Antibody mutations at the surface of a DUF6514 family protein

The target is a DUF6514 family protein from Pygmaiobacter massiliensis, or possibly one domain of it. The binder is an antibody Fv.

Target sequence: MPLMQGTVVKQQKILSNQKQLEYLLLSCPYLDKQSYSVEVVSEKDGHRQFAIIEQVTCCSEKAYAYFDSLVSAAVRPETLHEMLYELIAQ

Starting design: VH: QVQLKESGPGLVAPSQSLSITCTVSGFSLTEYIVHWVRQPPGKGLEWLGMMALRDLAFYNSALKSRLSISKDNSKSQVFLKMNSLQTDDTAMYYCASLDVFDKDDMDYWGQGTSVTVSS VL: DIVMTQSPSSLAMSVGQKVTMNCKSSQSLVLPLTGKNALAWYQQKPGQSPKLLIYFASIRASGVPDRFIGSGSGTDFTLTISSVEAEDLADYFCQQSRRFRQTFGGGTKVEIK

The two are predicted to dock like this:
Amino acid sequence: MPLMQGTVVKQQKILSNQKQLEYLLLSCPYLDKQSYSVEVVSEKDGHRQFAIIEQVTCCSEKAYAYFDSLVSAAVRPETLHEMLYELIAQ
Amino acid sequence: QVQLKESGPGLVAPSQSLSITCTVSGFSLTEYIVHWVRQPPGKGLEWLGMMALRDLAFYNSALKSRLSISKDNSKSQVFLKMNSLQTDDTAMYYCASLDVFDKDDMDYWGQGTSVTVSS
Amino acid sequence: DIVMTQSPSSLAMSVGQKVTMNCKSSQSLVLPLTGKNALAWYQQKPGQSPKLLIYFASIRASGVPDRFIGSGSGTDFTLTISSVEAEDLADYFCQQSRRFRQTFGGGTKVEIK
């Protein structure tokens, strides 16, 4: 069960039959500003996996751009870490 | 029935551009990611790039400056364009796809289209 | 990029013999969340398109015979054909999908005597 901290500021889903990918962009207080985290949840044939990467960036523009790229590429929980860091490194 | 078919020019002169169309059926480009792979005669497979579900593409690092991948969801077509062709771009060009929910490896392949770069 | 290295480049075996081929990656292919390895094997018979045989290092794709066995973890992977048949004449390629930018090994050509 995923543990979420902060406020969901963007959410998107990809659906096909009995399969689902759900993407959450979270904003959390961090010192005197906001930090952004990304969560991906998959559900397939009654099986649920999730991954979260906390404190990805404090820049909202970058956070939304990374989020949109992950959704566009249908990134799954098990590849989130590697693929998010590939996006960050350009 | 998932199917992919490549259509290309066959013969292209050096320094010109290559355009190949991958036409897909049996699935929606909103649900399946499409990759481009080439194979020079007698050699191995080289990944060229992928077209994501939305307007996002990734490219082979060595070829990035010469490649463009795009798609038209309504026509069920994915397009590969390569500029500044040289004779070593001679290869069989494949499109391949996968369902995005299980893995990132290519389940479905087209028959390929042969491209020869020769003067 | 992640470099994939295959060995041997070619081999020839008689029907019924065991075939072993190797694939090494320049970086770990382990996916930490699940412990799976983002490593696939493809078979390409003469004149044909590649066909997915194995994914996640050890899972056979649908319709792939039991004689095809994938193993290994991290950076070292093996494809084994436990008792080779005449129809297994093909080139075999490993491929990593740990990153968006995928890469293939150079291939192993299997010939049947």
């Amino acid at each position: 069960m995923p543990l979420m901290q902060g406020t969901v500021v963007k959410q998107q889903k990809i659906l096909s039959n009995q399969k689902q990918l759900e993407y959450l962009l979270l904003s959390c207080p961090y010192l005197d500003k906001q930090s952004y985290s990304v969560e991906v949840v998959s559900e397939k044939d009654g099986h649920r996996q999730f991954a979260i990467i906390e404190q990805v960036t404090c820049c909202s523009e970058k956070a939304y751009a990374y989020f949109d790229s992950l959704v566009s590429a249908a990134v799954r929980p098990e590849t989130l870490h590697e693929m998010l860091y590939e996006l960050i490194a350009q | 029935q998932v199917q992919l078919k490549e259509s290309g020019p066959g013969l292209v002169a050096p320094s010109q551009s290559l355009s190949i169309t991958c036409t897909v059926s049996g699935f929606s480009l909103t649900e399946y990611i499409v990759h481009w792979v080439r194979q020079p005669p007698g050699k191995g497979l080289e990944w060229l790039g992928m077209m994501a579900l939305r307007d996002l593409a990734f490219y082979n690092s060595a070829l990035k400056s010469r490649l463009s991948i795009s798609k038209d969801n309504s026509k069920s077509q994915v397009f590969l364009k390569m500029n500044s062709l040289q004779t070593d771009d001679t290869a069989m060009y494949y499109c391949a796809s996968l369902d995005v929910f299980d893995k990132d490896d290519m389940d479905y392949w087209g028959q390929g289209t042969s491209v020869t770069v020769s003067s | 990029d992640i470099v994939m290295t295959q060995s041997p480049s070619s081999l020839a075996m008689s029907v019924g013999q065991k075939v072993t081929m190797n694939c090494k990656s320049s970086q770990s292919l382990v996916l930490p969340l699940t412990g799976k390895n983002a490593l696939a094997w493809y078979q390409q018979k003469p004149g044909q398109s590649p066909k997915l045989l194995i994914y996640f290092a050890s899972i056979r794709a649908s319709g792939v015979p039991d004689r095809f066995i994938g193993s290994g973890s991290g950076t070292d992977f093996t494809l084994t054909i436990s008792s080779v048949e005449a129809e297994d004449l093909a080139d075999y390629f490993c491929q990593q999908s740990r990153r968006f930018r995928q890469t293939f090994g150079g291939g192993t050509k299997v010939e049947i005597k």

The site spans helical target residues (Ser72, Ala73, Glu82, Met83, Glu86, Leu87), the loop from Ala74 to Thr79, and neighbouring strands carrying Ile14, Ser16, Lys19 and Lys44. Numbering runs sequentially along each chain, without an antibody numbering scheme. All structures and binding outcomes here are computed predictions, with no measurements behind them. Each design is made from the best one so far, called the template, and compared with it.

1. Problem: What does light-chain P32S do to affinity for the target? Solution: It raises predicted affinity. Pro32, in CDR-L1, only grazes target Glu82. Serine offers a hydroxyl and a backbone NH, both absent from proline, and hydrogen-bonds to Glu82 through side chain and backbone. These bonds probably explain the gain, and neighbouring light-chain Leu31 now meets Glu82 too. This design becomes the template.

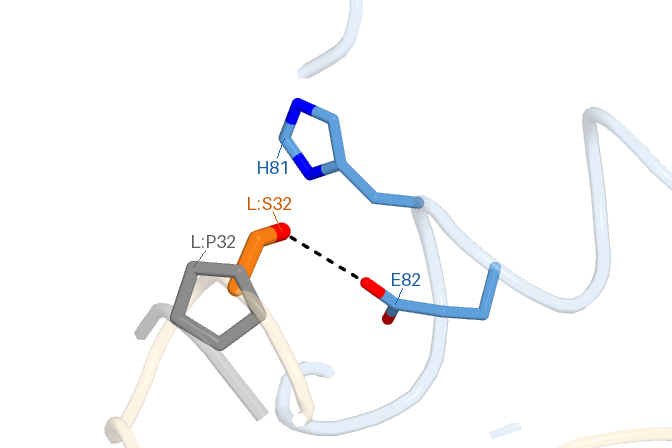
Light-chain P32S near target His81 and Glu82, with the old side chain gray, the new one orange and target residues blue. Each close-up shows one of several predicted models, with close polar atoms joined by dashes; the text counts only contacts that most of the models share.

2. Problem: Would light-chain R98K be a gain or a loss for binding? Solution: Neither one, by prediction. Arg98 in CDR-L3 lies against target Glu82 and forms a salt bridge with it. Lysine keeps the packing without the bridge, suggesting that this ion pair adds little. The template stays.

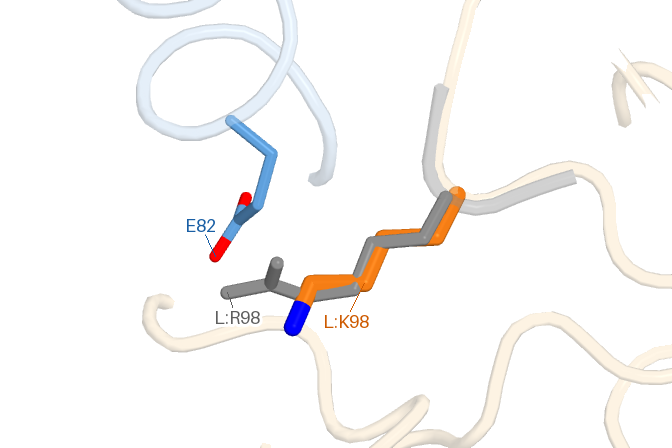
Light-chain R98K beside target Glu82.

3. Problem: Say what light-chain F100V does to the interaction. Solution: It greatly loosens the predicted interaction. Phe100 in CDR-L3 rests against target Ala73, Val75, Met83, Glu86 and Leu87, and its backbone hydrogen-bonds to Glu86. The valine design cannot be placed reliably, so its contacts are unknown. Valine is probably too short to cover this mostly hydrophobic patch. Phe100 is kept.

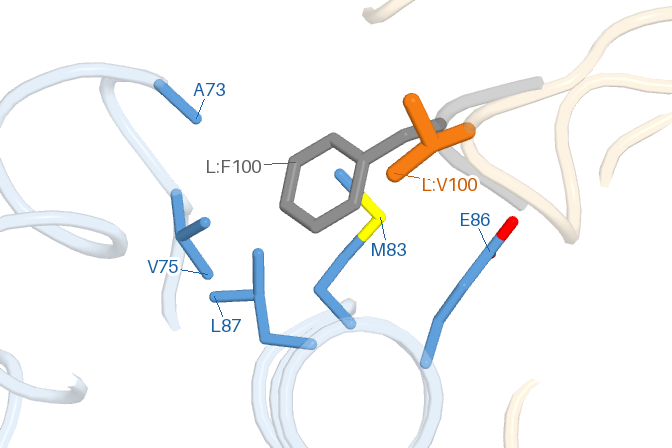
Light-chain F100V with target Ala73, Val75, Met83, Glu86 and Leu87.

4. Problem: In what direction, if any, would heavy-chain E31R move binding? Solution: Predicted binding stays put. At this CDR-H1 position, both glutamate and arginine touch and hydrogen-bond to target Ser16. Arginine also brings a positive charge near target Lys19, apparently at little net cost. The template is unchanged.

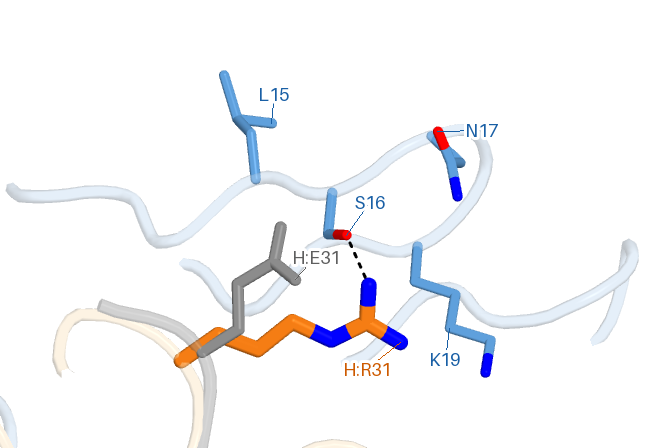
Heavy-chain E31R near target Leu15, Ser16, Asn17 and Lys19.

5. Problem: With light-chain L31T, would the complex be more or less stable? Solution: Much less stable, as modelled. Leu31 in CDR-L1 nestles against target Thr79 and Glu82, whereas the threonine design has no dependable placement. A shorter, more polar side chain may fail to reproduce leucine's fit. Leu31 remains.

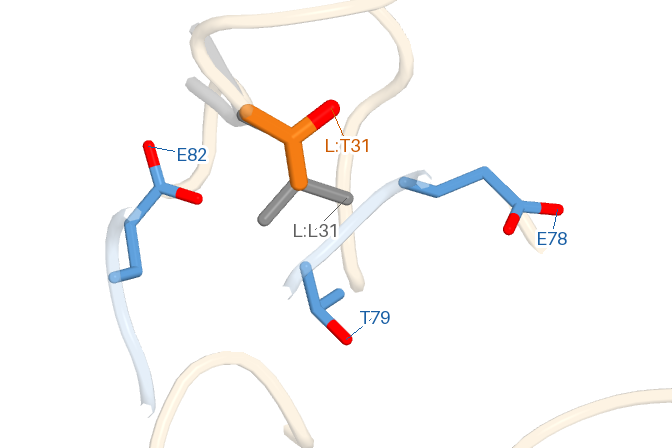
Light-chain L31T with target Glu78, Thr79 and Glu82.

6. Problem: What do heavy-chain L53I/D99R and light-chain L33I together do to affinity? Solution: They reduce predicted affinity. In CDR-H2, Ile53 keeps leucine's contact with target Ala74 and its backbone bond to Ser72, and adds Ile14. In CDR-H3, Arg99 replaces a salt bridge to target Lys19 with a like charge close by. Light-chain residue 33 trades target Gln49, Pro77 and Glu78 for His81. Repulsion and lost loop packing are both plausible causes, but neither is isolated. None of these mutations is kept.

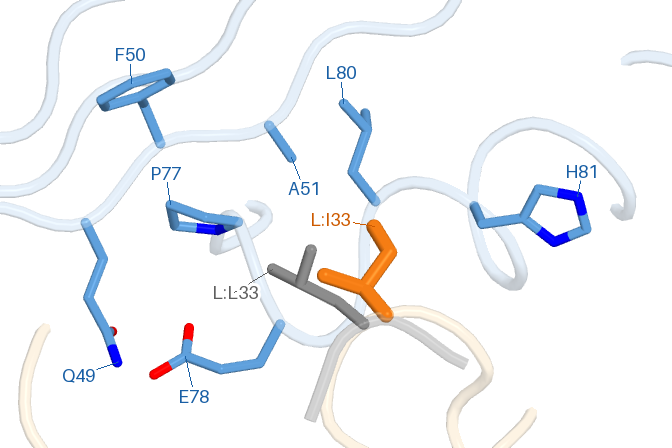
Light-chain L33I among target Gln49, Phe50, Ala51, Pro77, Glu78, Leu80 and His81.

7. Problem: Would light-chain L31F be a gain or a loss for binding? Solution: A predicted loss. The ring retains target Thr79 and Glu82 and reaches Met83. Elsewhere, however, heavy-chain Leu53, Phe58 and Lys103 lose their contacts with target Ala74, Leu87 and Arg76, respectively. The extra bulk may shift how the whole antibody sits. The template stands.

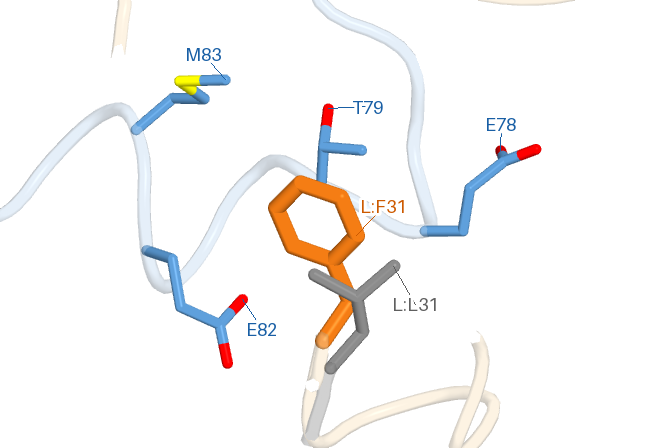
Light-chain L31F with target Glu78, Thr79, Glu82 and Met83.

8. Problem: Say what heavy-chain D99E and light-chain F100L/R101S do to the interaction. Solution: They loosen it in the prediction. Heavy-chain residue 99 exchanges its salt bridge to target Lys19 for a backbone hydrogen bond to Asn17. In CDR-L3, Leu100 holds on to target Met83 and Glu86 but gives up Ala73, Val75 and Leu87, while Ser101 loses arginine's salt bridge to Glu86. Poorer coverage of the hydrophobic patch would agree with F100V, though the effects cannot be separated. The design is set aside.

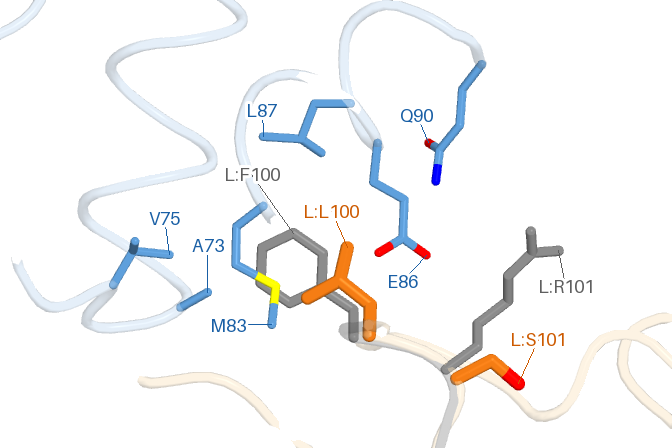
Light-chain F100L/R101S with target Ala73, Val75, Met83, Glu86, Leu87 and Gln90.

9. Problem: In what direction, if any, would heavy-chain A52G/M106P and light-chain R101S move binding? Solution: Upward, by prediction. Gly52 in CDR-H2 only brushes target Ser72, where alanine made contact. Nearby, heavy-chain Leu56 gains target Asp68, and Phe58 moves from Leu87 to Ser69 and Ser72. Residue 106 in CDR-H3 has no lasting target contact before or after, and Ser101 again gives up the Glu86 salt bridge. Glycine may let CDR-H2 settle against the helix, and proline may stiffen CDR-H3, but no single mutation can take the credit. All three enter the template.

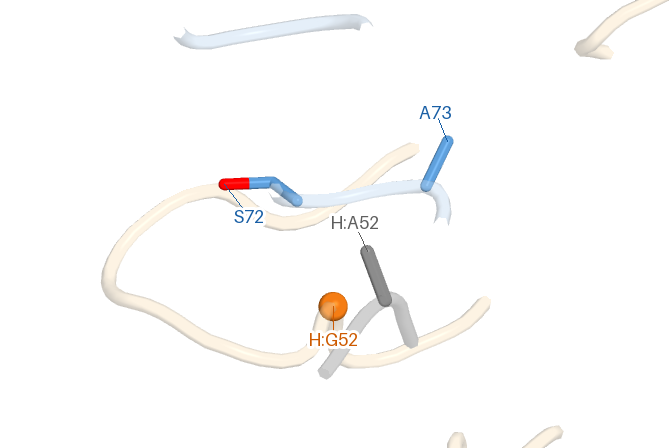
Heavy-chain A52G beside target Ser72 and Ala73.

10. Problem: With light-chain L31S, would the complex be more or less stable? Solution: Less stable, in the model. Serine hydrogen-bonds to the backbone of target Glu78 but abandons leucine's packing against Thr79 and Glu82. Adjacent light-chain Ser32 also loses a hydrogen bond to target His81. The new polar contact evidently does not make up the difference, so leucine stays.

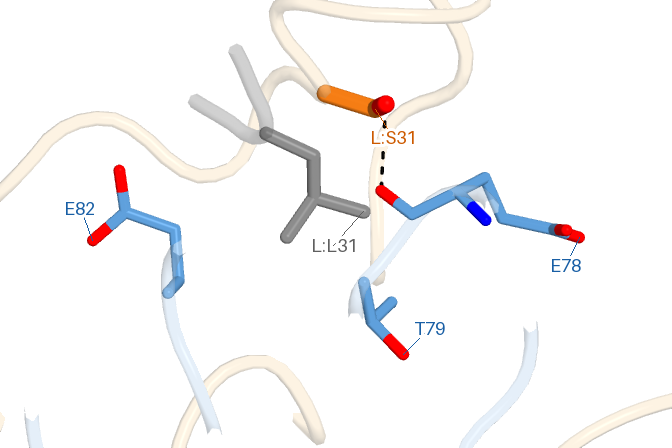
Light-chain L31S with target Glu78, Thr79 and Glu82.

11. Problem: What does light-chain L31A do to affinity? Solution: It lowers predicted affinity. Alanine no longer reaches target Thr79 and only skims Glu78 and Glu82, and the bond from light-chain Ser32 to target His81 again disappears. With smaller, polar and bulkier replacements all faring worse, leucine's particular size and shape seem to matter. The contacts do not explain why threonine costs the most. The template is retained.

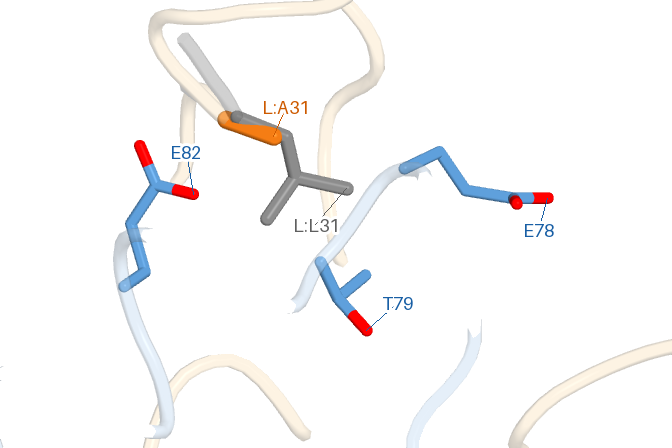
Light-chain L31A with target Glu78, Thr79 and Glu82.

12. Problem: Would heavy-chain L53P be a gain or a loss for binding? Solution: A loss is predicted. Proline still touches target Ile14 and Ala74, but the backbone-to-backbone hydrogen bond with Ser72 gives way to simple packing. Heavy-chain Leu56 also leaves target Asp68. Proline's missing NH and restricted backbone probably cost more than new contacts elsewhere return. Leu53 is kept.

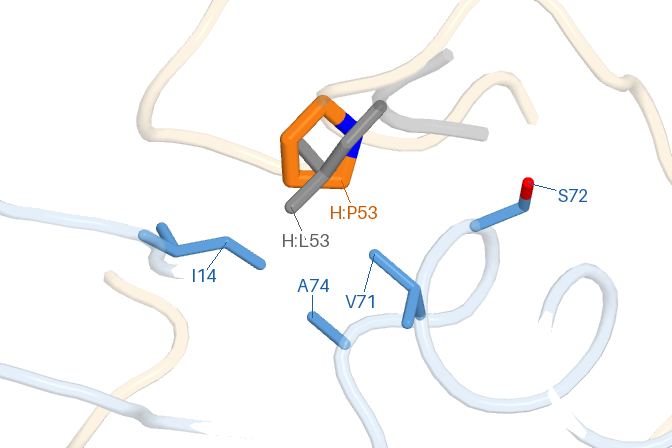
Heavy-chain L53P with target Ile14, Val71, Ser72 and Ala74.

13. Problem: Say what heavy-chain F101E does to the interaction. Solution: It loosens the modelled interaction greatly. Phe101 in CDR-H3 spreads over target Ile14, Ser16, Lys19, Gln20 and Leu21. Glutamate makes only glancing contact with Lys19, Lys44 and Arg76, forming no salt bridge despite their positive charges. Losing the ring's broad nonpolar surface is the likely cause. The template does not change.

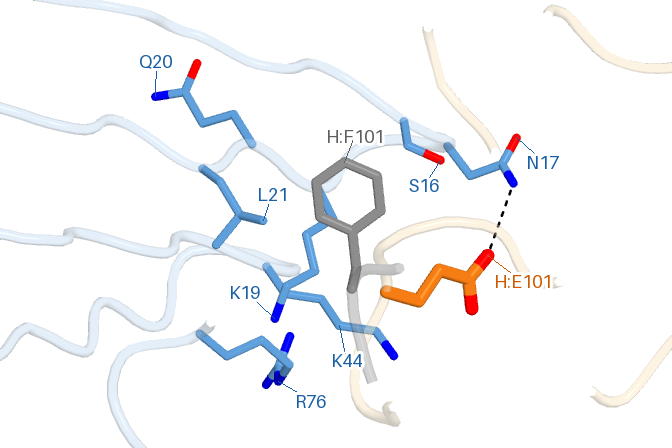
Heavy-chain F101E among target Ser16, Asn17, Lys19, Gln20, Leu21, Lys44 and Arg76.

14. Problem: In what direction, if any, would heavy-chain G52N/D104G and light-chain S32P move binding? Solution: Sharply downward, by prediction. No trustworthy arrangement of the complex emerges, so only the old contacts offer clues. Asn52 adds bulk beside target Ser72, Gly104 removes the CDR-H3 carboxylate that paired with Arg76, and Pro32 cannot supply serine's hydrogen bonds to His81 and Glu82. Undoing design 1 probably contributes, but each mutation's share is unknown. None carries forward.

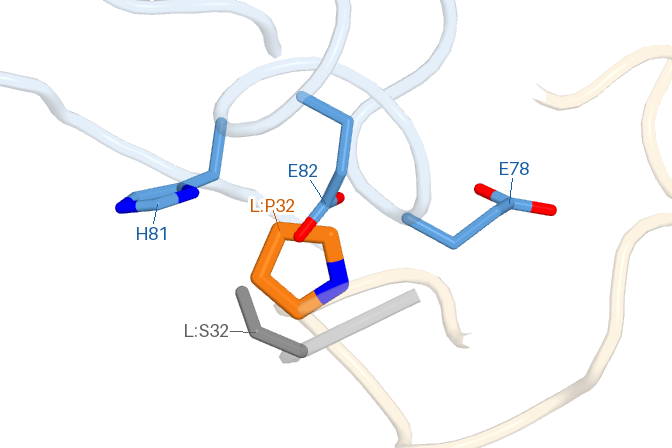
Light-chain S32P near target Glu78, His81 and Glu82, with the variant laid onto the earlier design's pose.

15. Problem: With heavy-chain I33P, would the complex be more or less stable? Solution: It is predicted to be less stable. Ile33 in CDR-H1 contacts target Ala73, while proline meets Ala74 instead. Despite some new contacts, heavy-chain Asp99 loses its salt bridge to target Lys19, and Leu56 and Val100 lose Asp68 and Ala74, respectively. Proline may disturb the seating of the neighbouring loops. Ile33 remains.

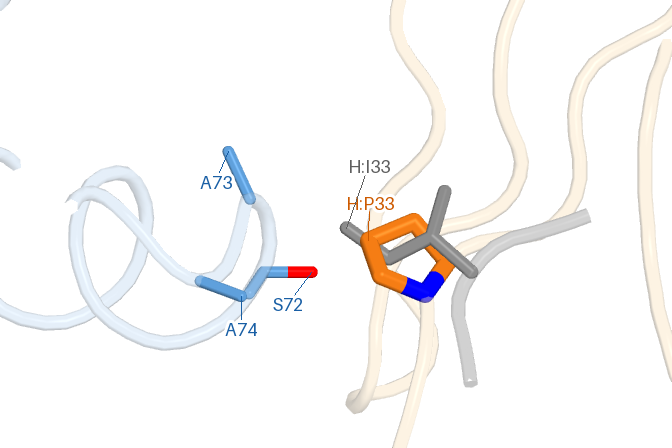
Heavy-chain I33P with target Ser72, Ala73 and Ala74.

16. Problem: What does heavy-chain K103E do to affinity? Solution: It raises computed affinity. Lys103 in CDR-H3 hydrogen-bonds through its backbone to target Arg76, but glutamate has no persistent target contact, so direct contacts do not explain the gain. The interface shifts: heavy-chain Glu31 gains target Leu15 and a backbone bond to Asn17, Tyr32 meets Asn17, and Asp99 loses its Lys19 salt bridge. A more negative loop may suit the target's Lys19, Lys44 and Arg76. This design becomes the template.

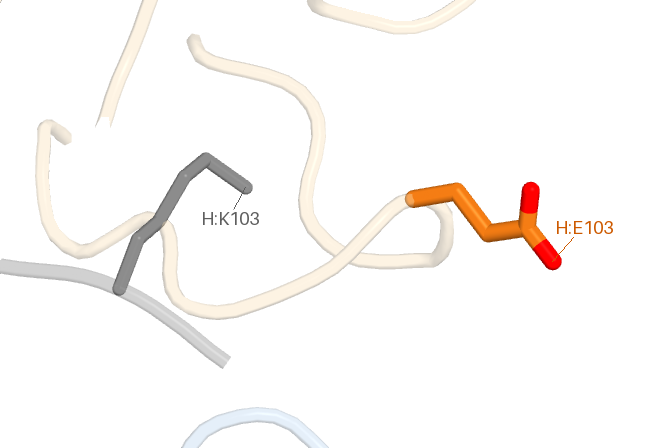
Heavy-chain K103E, with the old binder laid onto the new pose and no target residue close enough to be drawn.

17. Problem: Would heavy-chain E31D/L53K and light-chain F100Y be a gain or a loss for binding? Solution: Neither one, as predicted. Asp31 keeps the backbone bond to target Asn17 but loses Leu15. Lys53 preserves the backbone bond to target Ser72, trades Ala74 for Ile14 and Ser16, and hydrogen-bonds to the Leu15 backbone. Tyr100 keeps phenylalanine's contacts and adds a hydrogen bond to the backbone of target Met83. The mutations may each be tolerated, or may offset one another. The template stays.

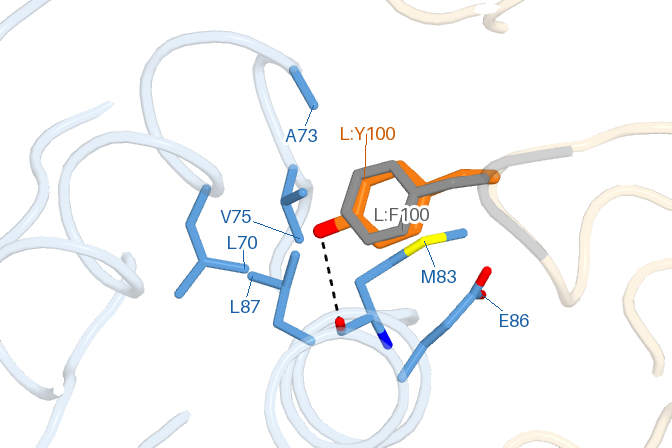
Light-chain F100Y with target Leu70, Ala73, Val75, Met83, Glu86 and Leu87.

The best overall is design 16, carrying heavy-chain A52G/K103E/M106P and light-chain P32S/R101S. Its predicted binding is far better than the starting design's, and its interface is modelled with confidence.

Final design: VH: QVQLKESGPGLVAPSQSLSITCTVSGFSLTEYIVHWVRQPPGKGLEWLGMMGLRDLAFYNSALKSRLSISKDNSKSQVFLKMNSLQTDDTAMYYCASLDVFDEDDPDYWGQGTSVTVSS VL: DIVMTQSPSSLAMSVGQKVTMNCKSSQSLVLSLTGKNALAWYQQKPGQSPKLLIYFASIRASGVPDRFIGSGSGTDFTLTISSVEAEDLADYFCQQSRRFSQTFGGGTKVEIK

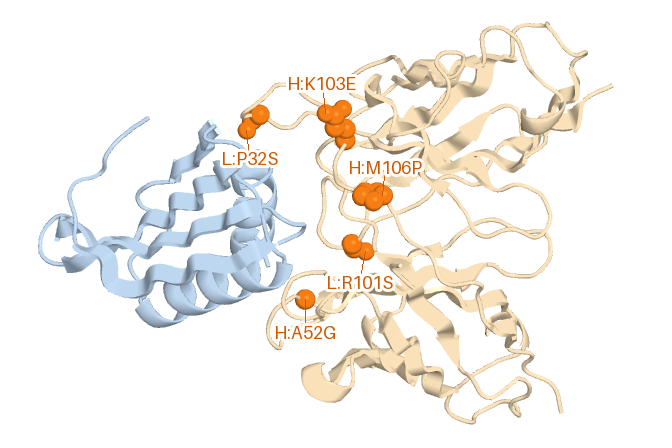
The whole final complex, with the target pale blue, the binder pale orange and side chains that differ from the start shown as orange spheres.

What does this target want from a binder? On the light chain, the predictions favor an aromatic ring at position 100 over target Ala73, Met83 and Leu87, leucine at 31 against Thr79 and Glu82, and serine at 32 to hydrogen-bond with Glu82. The salt bridges from light-chain positions 98 and 101 appear dispensable.

On the heavy chain, they favor isoleucine at 33 against target Ala73, a backbone at 53 that can hydrogen-bond to Ser72, and phenylalanine at 101, although that ring rests against Arg76 in the final model. They also favor an acidic CDR-H3, with glutamate at 103 and with Asp102, Asp104 and Asp105 pairing with the target's Lys19, Lys44 or both. Gly52 and Pro106 are supported only as part of a combination.

The predictions argue against shrinking light-chain Phe100, replacing light-chain Leu31, swapping heavy-chain Phe101 for an acid, or placing proline at light-chain 32 or heavy-chain 33 or 53. A new hydrogen bond or extra contact is no guarantee of better predicted binding when it comes at the cost of an existing fit.